Changing a minibinder against a Flavihumibacter DUF3630 protein

The target was a DUF3630 domain-containing protein from Flavihumibacter.

Target sequence: MCPVLHTHDGFTEAVIDEDGGLKRFYEVANLLAEELKIRFINKLDDFDSLIWDFSYKGHPLSLHYNIYTGICLYPKQAQKAIAKENKAVAEVASFLESKLWVNTARKYIS

Starting minibinder: NIDEKEVVSILRGLEPGKNEKEAFRKIKEMARSAKKIEEVIRLLKEELAKETDPEKAEVLRRFIRLFEFELRMLRRNQ

Structure prediction before any mutation:
């Protein structure tokens, strides 16, 4: 499944896996921690939702699980994101695509 | 300003186990700021107070929990 980027009011959200459950969230978080050496902070955990914050290249981002919307990634300051924060979202989403969907990512080569 | 009529319309068309995902996503798309999320939570609580079907009431409570969680996330950035 390829991440889908949505830009709303200047802020970019990457839908990593709209059908992903809690187990998928932990798999994604582990990939970020182990491969990009990301440390999660400000973990907010609930029954149907998780939001874990991290910094990527100095940009504050959030990894979000919601029972209805799946797994997504966006700038922590979603309402006032700047272009370089949106680019950071796209870079992390691209990394996750390369690790999660290796065999299906080839459609952009042809 | 949230479109209250549209939110209430979505909630009244809500069928547990059938369109919860679509209903939630529509309302979330409308409520991208803390102020709008507060308005949605108020509307959800008003609808919950009127609801007599326990299955639908549980879905409304879940929507409230999810939007309260998002509000908490936004507020921790202040």
């Amino acid at each position: 499944m390829c991440p889908v980027l949505h830009t709303h009011d200047g802020f970019t959200e990457a839908v990593i896996d709209e059908d992903g459950g809690l187990k998928r969230f932990y798999e994604v978080a582990n990939l970020l921690a182990e491969e990009l050496k990301i440390r999660f902070i400000n973990k907010l955990d609930d029954f149907d939702s998780l939001i874990w914050d991290f910094s990527y290249k100095g940009h504050p981002l959030s990894l979000h699980y919601n029972i209805y919307t799946g797994i997504c990634l966006y700038p922590k300051q979603a309402q006032k994101a700047i272009a370089k924060e949106n680019k950071a979202v796209a870079e992390v989403a691209s990394f996750l695509e390369s690790k999660l969907w290796v065999n299906t990512a080839r459609k952009y080569i042809s | 300003n949230i479109d209250e009529k549209e939110v209430v319309s979505i909630l009244r068309g809500l069928e547990p186990g059938k369109n919860e995902k679509e209903a939630f996503r529509k309302i979330k798309e409308m409520a991208r700021s803390a102020k709008k999320i507060e308005e949605v939570i108020r509307l959800l609580k008003e609808e919950l107070a009127k609801e007599t079907d326990p299955e639908k009431a549980e879905v409304l409570r879940r929507f409230i929990r999810l939007f309260e969680f998002e509000l908490r996330m936004l507020r921790r950035n202040q």

All structures and outcomes described here were predicted by a model, and none was measured.

The first variant changed the binder's glutamate 20 to aspartate, arginine 62 to lysine and glutamate 70 to threonine. Glu20 and Arg62 had both hydrogen-bonded to target Tyr68, Arg62 also touched target Asp48, and Glu70 grazed target His64 and Asn66. By the score it was inferior to the starting design. Both hydrogen bonds disappeared, plausibly because the shorter side chains could not reach as well.

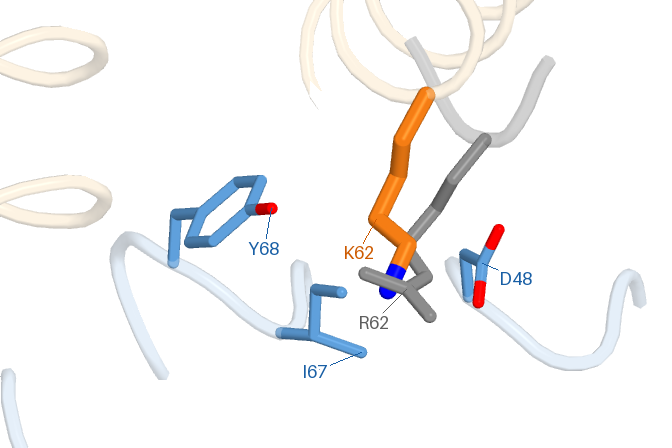
Arginine 62 to lysine, with the old side chain gray, the new one orange and target Asp48, Ile67 and Tyr68 blue. Throughout, dashed lines are the polar contacts of just the one model drawn; a bond that most other predictions lack is treated as absent in the text.

Next, the binder's lysine 21 went to glutamate and arginine 72 to leucine. Lys21, in helix 2, had formed a salt bridge with target Asp19 and leaned on Tyr68, while Arg72 brushed target Leu44. This variant was far inferior, and the model could not place it reliably. A negative charge facing Asp19 may have been repelled.

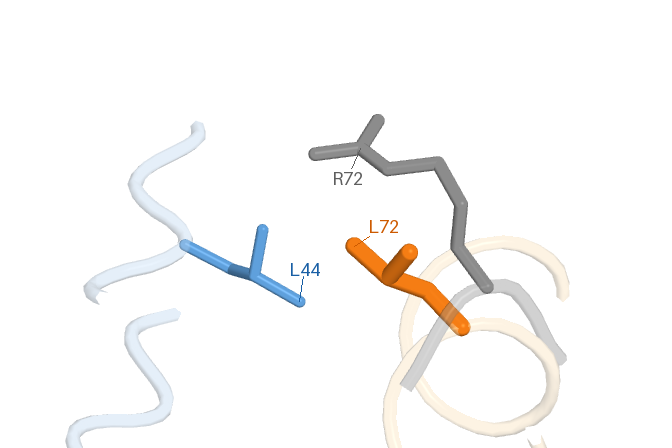
Arginine 72 to leucine near target Leu44, with the variant laid onto the earlier design's pose.

Another variant took the binder's glutamate 20 to phenylalanine, lysine 21 to glutamine and leucine 66 to threonine. All three had touched target Tyr68, and Leu66, in helix 4, also met target Asp48. The score judged it far inferior, with no dependable binding geometry. Disturbing three neighbors of Tyr68 and a salt bridge at once was perhaps too much.

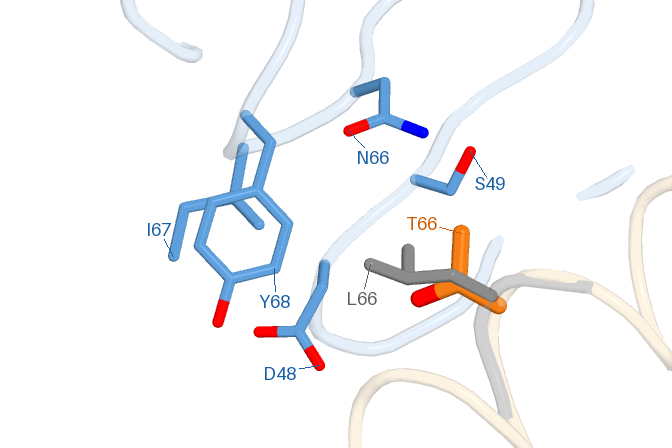
Leucine 66 to threonine near target Asp48 and Tyr68, overlaid on the earlier design's pose.

Changing the binder's lysine 21 to alanine and lysine 28 to arginine altered the partners of target Asp19 and Glu13, respectively. The result was far inferior, its placement again uncertain. Every variant lacking Lys21 had fared badly, suggesting that it mattered, although it was never changed alone.

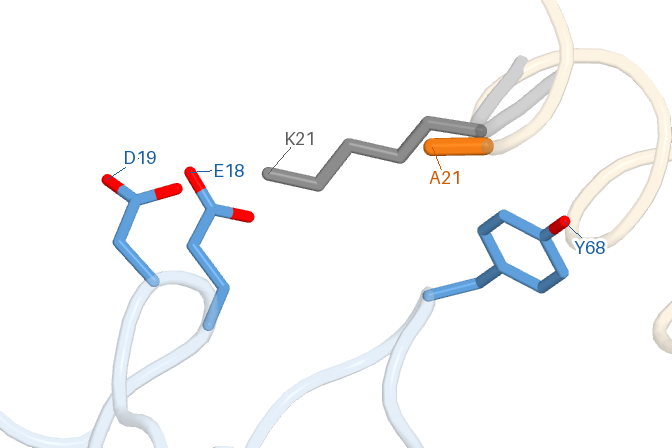
Lysine 21 to alanine near target Glu18, Asp19 and Tyr68, overlaid on the earlier design's pose.

The binder's arginine 25 then went to asparagine and phenylalanine 69 to tyrosine. Arg25 had paired with target Glu18, and Phe69 lay across target Leu44, Asp46, Ser49 and Ile51. This proved inferior by the score. Asn25 kept only a hydrogen bond to the backbone of target Tyr68, while Tyr69 hydrogen-bonded to Asp46 but left the other three residues. One new polar bond probably could not repay the lost salt bridge and packing.

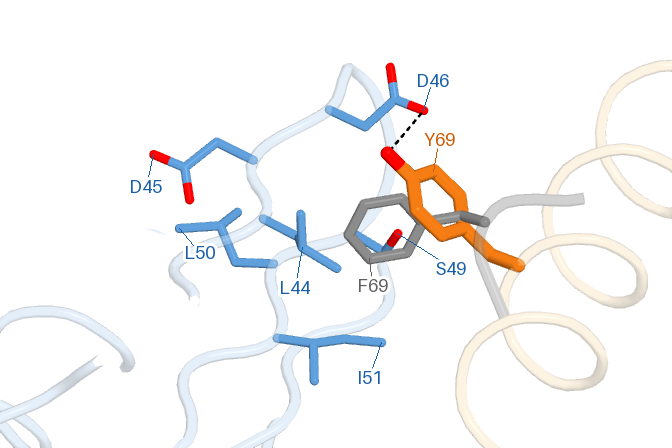
Phenylalanine 69 to tyrosine beside target Leu44, Asp46, Ser49 and Ile51.

The following variant changed the binder's lysine 28 to tyrosine and leucine 74 to histidine. Lys28 had paired with target Glu13, and Leu74 barely reached target Gln79. It was superior by the score and became the current lead. Tyr28 settled against target His64 and Thr69, the binder's Glu70 gained a hydrogen bond to His64, and His74 made no lasting contact. A broad ring may have covered this surface better than lysine, though the two changes were not separated.

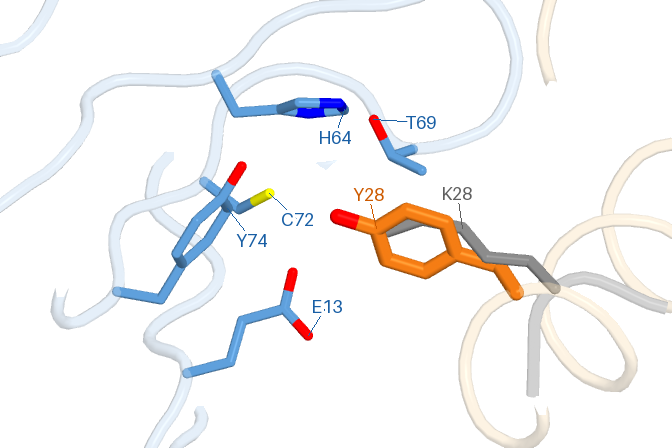
Lysine 28 to tyrosine among target Glu13, His64 and Thr69.

On this lead, arginine 32 went to serine, leucine 43 to isoleucine and arginine 62 to lysine. Arg32, in a binder loop, had touched target Phe11 and paired with Glu13; Arg62 met target Ile67 and Tyr68; Leu43 had no steady partner. The variant came out inferior. Ser32 only grazed target Gln79, and Lys62 merely rested on Tyr68, so the arginines' reach and bonding capacity were probably missed.

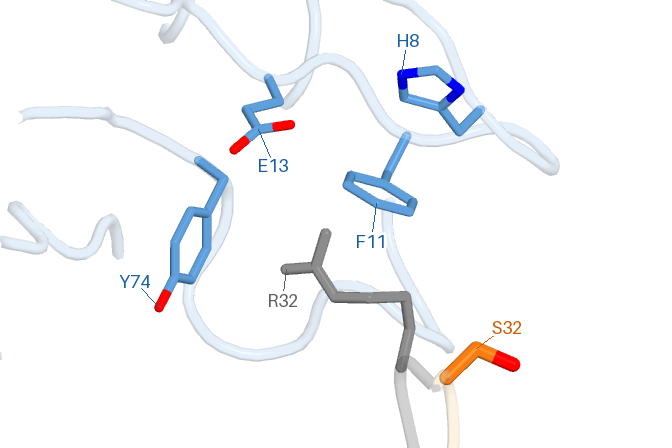
Arginine 32 to serine near target His8, Phe11 and Glu13.

Next came the binder's alanine 34 to aspartate and leucine 66 to asparagine. Ala34, in helix 3, had no regular target contact, and Leu66 rested on target Tyr68. The pair was inferior to the current lead. The binder's Asn66 hydrogen-bonded to target Asp48 and the target's own Asn66, and Asp34 brushed target Gln79. However, the binder's Lys21 lost its bonds to target Glu18 and Asp19, which may have offset the gain.

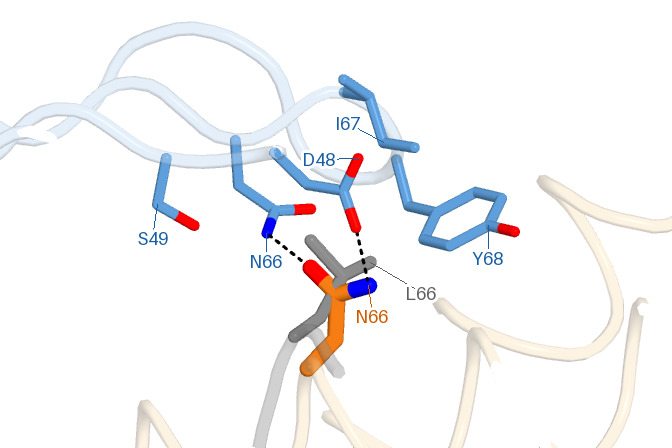
Leucine 66 to asparagine near target Asp48, Asn66 and Tyr68.

In helix 2, phenylalanine 24 went to tyrosine and glutamate 29 to arginine. Phe24 had lain against target Tyr68 and Thr69, and Glu29 against target His8. By the score, the variant was level with the current lead. Tyr24 and Arg29 added hydrogen bonds to target Asn66 and His6, respectively, but the binder's Arg32 lost its salt bridge to Glu13. Gains and losses seemed to cancel.

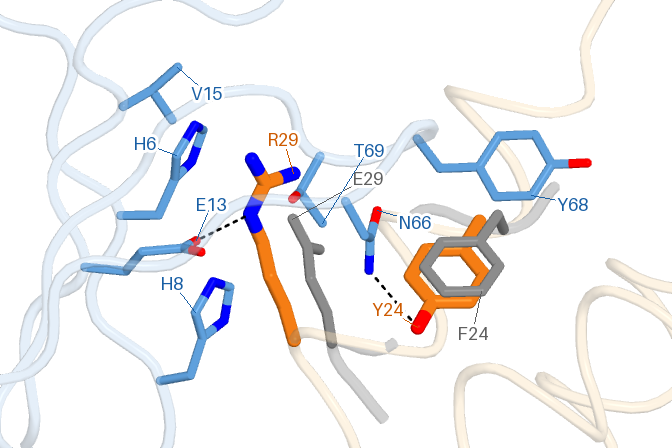
Phenylalanine 24 to tyrosine and glutamate 29 to arginine, with target His6, His8, Asn66, Tyr68 and Thr69.

A further variant changed the binder's phenylalanine 24 to alanine, arginine 62 to tyrosine and phenylalanine 69 to isoleucine. The first two had flanked target Tyr68, and Phe69 covered the target strands around Leu44 and Ile51. It was far inferior and could not be docked with confidence. Removing both phenylalanine rings likely stripped away much of the packing.

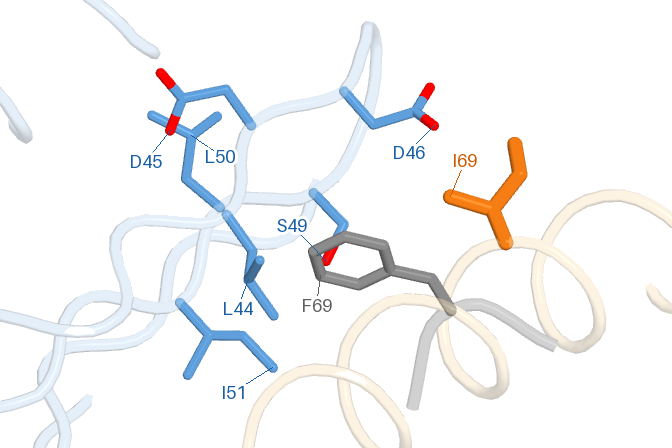
Phenylalanine 69 to isoleucine near target Leu44, Asp46 and Ile51.

Three earlier binder changes were then combined: phenylalanine 24 to tyrosine, glutamate 29 to arginine and leucine 66 to asparagine. The old residues at 24 and 66 had touched target Tyr68, and Glu29 had touched His8. The combination was superior by the score and took over as the current lead. The binder's Asn66 again bonded to target Asp48 and Asn66, while its Arg25 gained target Asp19 and its Tyr28 bonded to Glu13. Since the first two changes had been neutral together, asparagine made the difference here, probably by satisfying polar neighbors that leucine could not. Its earlier setback suggested that the benefit depended on context.

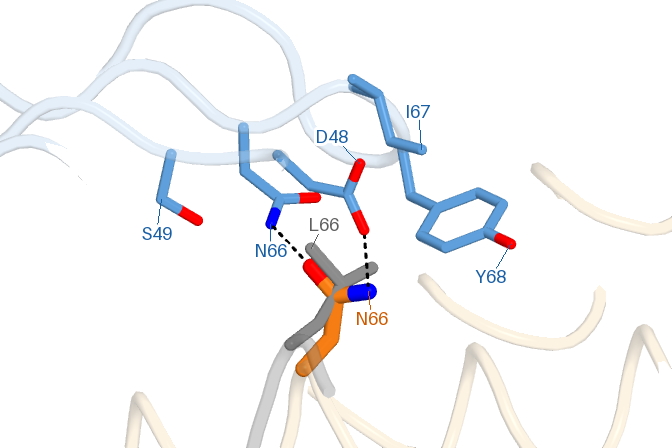
Leucine 66 to asparagine beside target Asp48, Ser49, Asn66 and Tyr68.

From there, the binder's tyrosine 24 went to glutamate and arginine 76 to leucine. Tyr24 had rested on target Tyr68 and Thr69, whereas Arg76 only skimmed target Leu44. The score rated this far inferior, and no trustworthy pose emerged. A carboxylate was probably a poor substitute for a ring, especially against so acidic a surface.

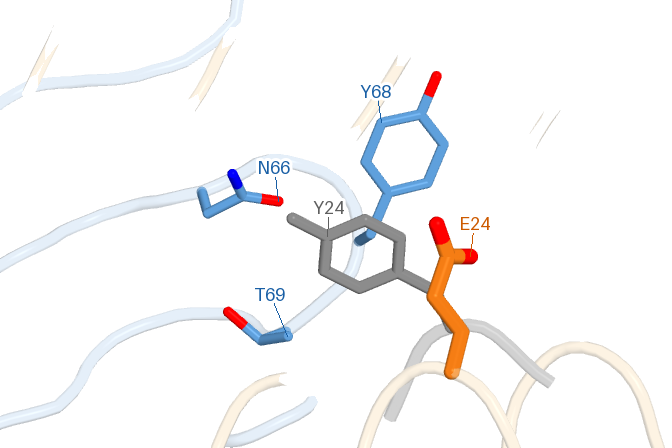
Tyrosine 24 to glutamate near target Asn66, Tyr68 and Thr69.

In helix 4, arginine 65 went to methionine and glutamate 70 to phenylalanine, replacing a salt bridge to target Asp48 and a hydrogen bond to target His64. The variant was neither superior nor inferior. Met65 made no steady contact, but Phe70 lay against His64 and the binder's Arg62 took up the bridge to Asp48, which may have compensated.

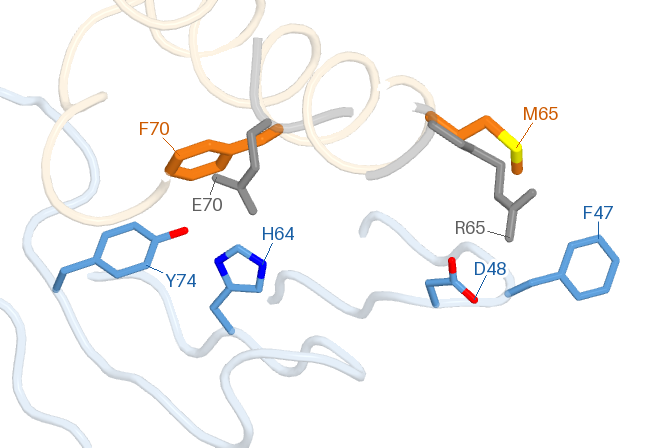
Glutamate 70 to phenylalanine and arginine 65 to methionine, with target Asp48 and His64.

The binder's isoleucine 10 was changed to leucine and methionine 30 to isoleucine; neither had regularly met the target. The score stayed about even. The replacements made no steady contact either, as expected of mild hydrophobic swaps outside the interface.

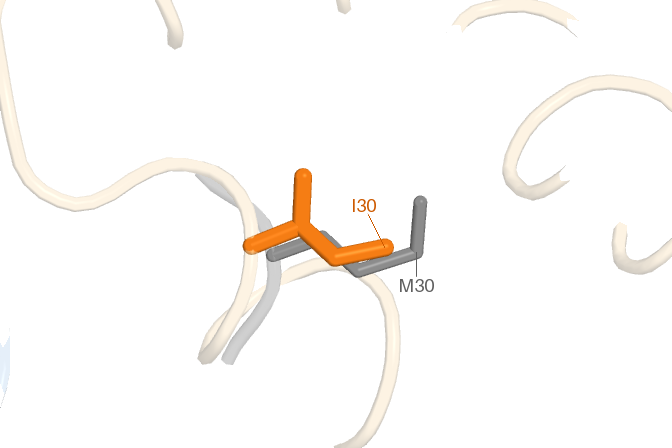
Methionine 30 to isoleucine, with no target residue close enough to be drawn.

Then the binder's tyrosine 24 went to histidine and glutamate 70 to valine. Their partners had been target Tyr68 and Thr69, and target His64, respectively. This variant was far inferior to the current lead. His24 kept only Tyr68, Val70 scarcely reached His64, and the binder's Asn66 lost its packing on Asp48 and Tyr68. The smaller side chains apparently loosened the central interface.

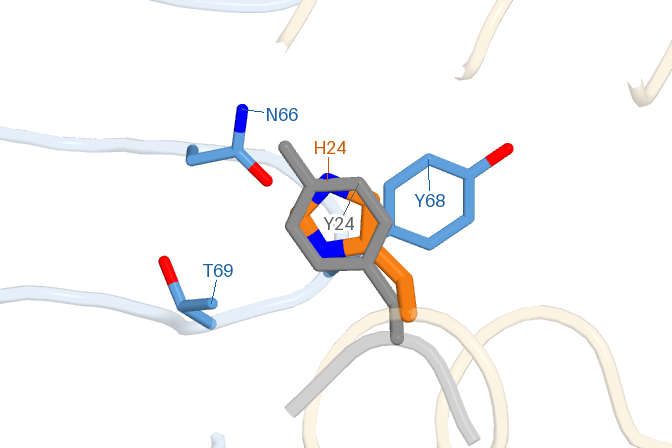
Tyrosine 24 to histidine beside target Tyr68 and Thr69.

Another variant changed the binder's tyrosine 24 to asparagine, phenylalanine 63 to proline and glutamate 70 to phenylalanine. Both rings had pressed on target Tyr68, and Glu70 had bonded to His64. It was far inferior by the score, with no convincing placement. Phe70 had been tolerated before, so suspicion fell on the lost rings and on proline, which tends to break helices.

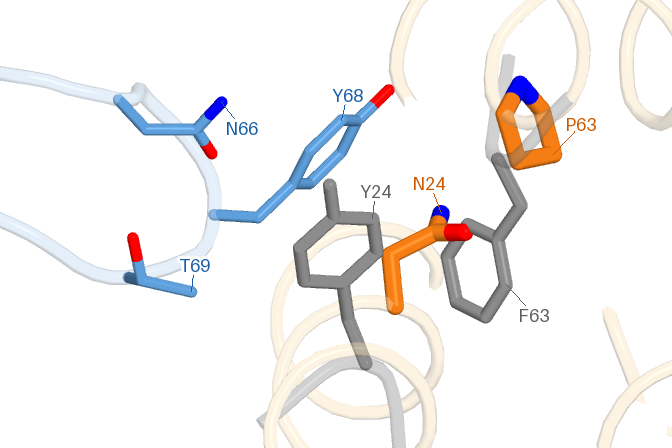
Tyrosine 24 to asparagine and phenylalanine 63 to proline near target Tyr68 and Thr69.

The binder's glutamate 20 next went to aspartate, arginine 62 to tyrosine and glutamate 70 to threonine. Glu20 by now barely met target Tyr68, Arg62 rested on it, and Glu70 bonded to target His64. The outcome was far inferior. All three replacements only grazed the target. Tyrosine probably could not follow arginine's flexible path, and threonine seemed too short to bond with His64.

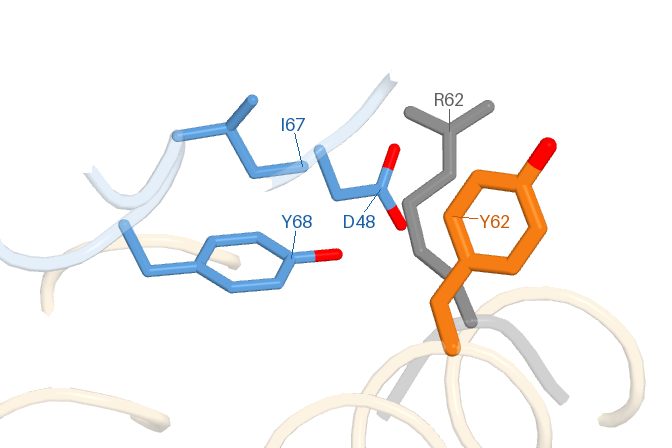
Arginine 62 to tyrosine near target Asp48, Ile67 and Tyr68.

The binder's glutamate 20 to aspartate was also paired with alanine 34 to aspartate. Glu20 had only skimmed target Tyr68, and Ala34 had no steady partner. Superior by the score, this variant became the current lead. The aspartates merely brushed target Tyr68 and Gln79, so their own contacts did not explain the gain. The binder's Arg62 did acquire a salt bridge to Asp48 and packing on Ile67, hinting at an indirect effect.

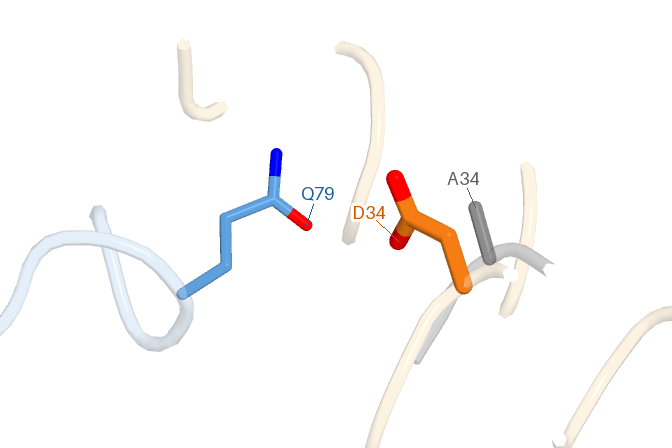
Alanine 34 to aspartate near target Gln79.

The binder's arginine 32 then went to serine and arginine 62 to lysine. Arg32 had touched target His8 and Phe11 and paired with Glu13, while Arg62 paired with target Asp48 and lay on Ile67 and Tyr68. The variant was inferior to the current lead. Ser32 kept His8 and hydrogen-bonded to target Asp9, but Lys62 hardly touched anything. Losing both salt bridges was the likely cost.

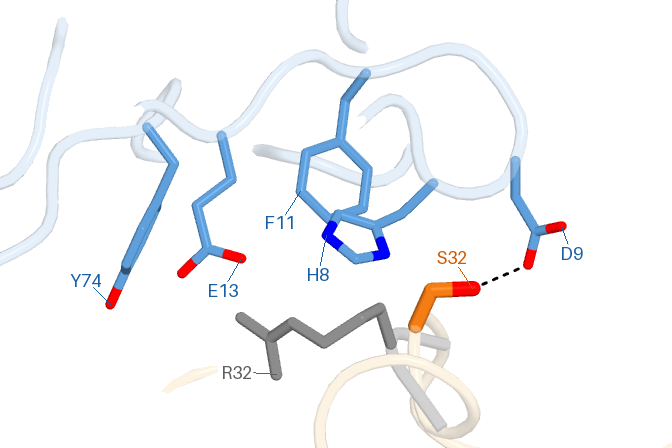
Arginine 32 to serine near target His8, Asp9, Phe11 and Glu13.

The best design overall carried Asp20, Tyr24, Tyr28, Arg29, Asp34, Asn66 and His74. It was far superior to the starting design by the score, with a confidently predicted interface.

Final minibinder: NIDEKEVVSILRGLEPGKNDKEAYRKIYRMARSDKKIEEVIRLLKEELAKETDPEKAEVLRRFIRNFEFELRMHRRNQ

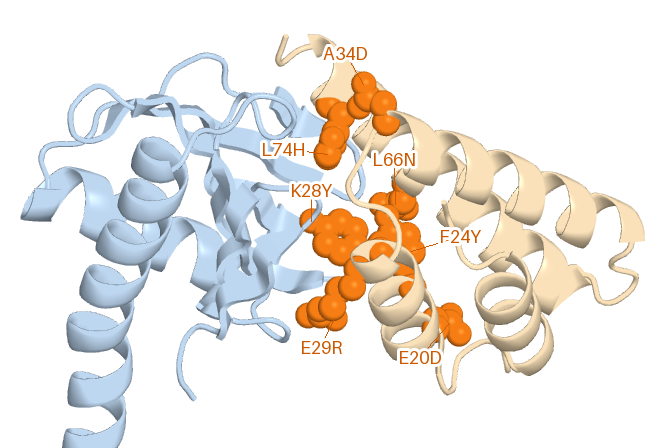
The final complex, with the target pale blue, the binder pale orange and side chains that differ from the start as orange spheres.

Against this target, the predictions favored helices 2 and 4 closing around target Tyr68 and Thr69, with phenylalanine or tyrosine at binder position 24, tyrosine at 28 and phenylalanine at 63. Binder Phe69 and Met73 covered the strands near target Ile51. The acidic surroundings suited long, positive binder side chains: Lys21 and Arg25 near target Glu18 and Asp19, Arg32 at Glu13 and Arg62 at Asp48. In the lead's setting, asparagine at binder position 66 suited target Asp48 and Asn66, and position 70 accepted glutamate or phenylalanine, both long enough to engage target His64.

The predictions disfavored variants that shrank the ring at binder position 24, replaced Lys21, Arg25, Arg32, Arg62 or Phe69, shortened position 70, or put proline in helix 4. Because changes always came in groups, these preferences were inferences, and combinations sometimes behaved differently from what their parts suggested.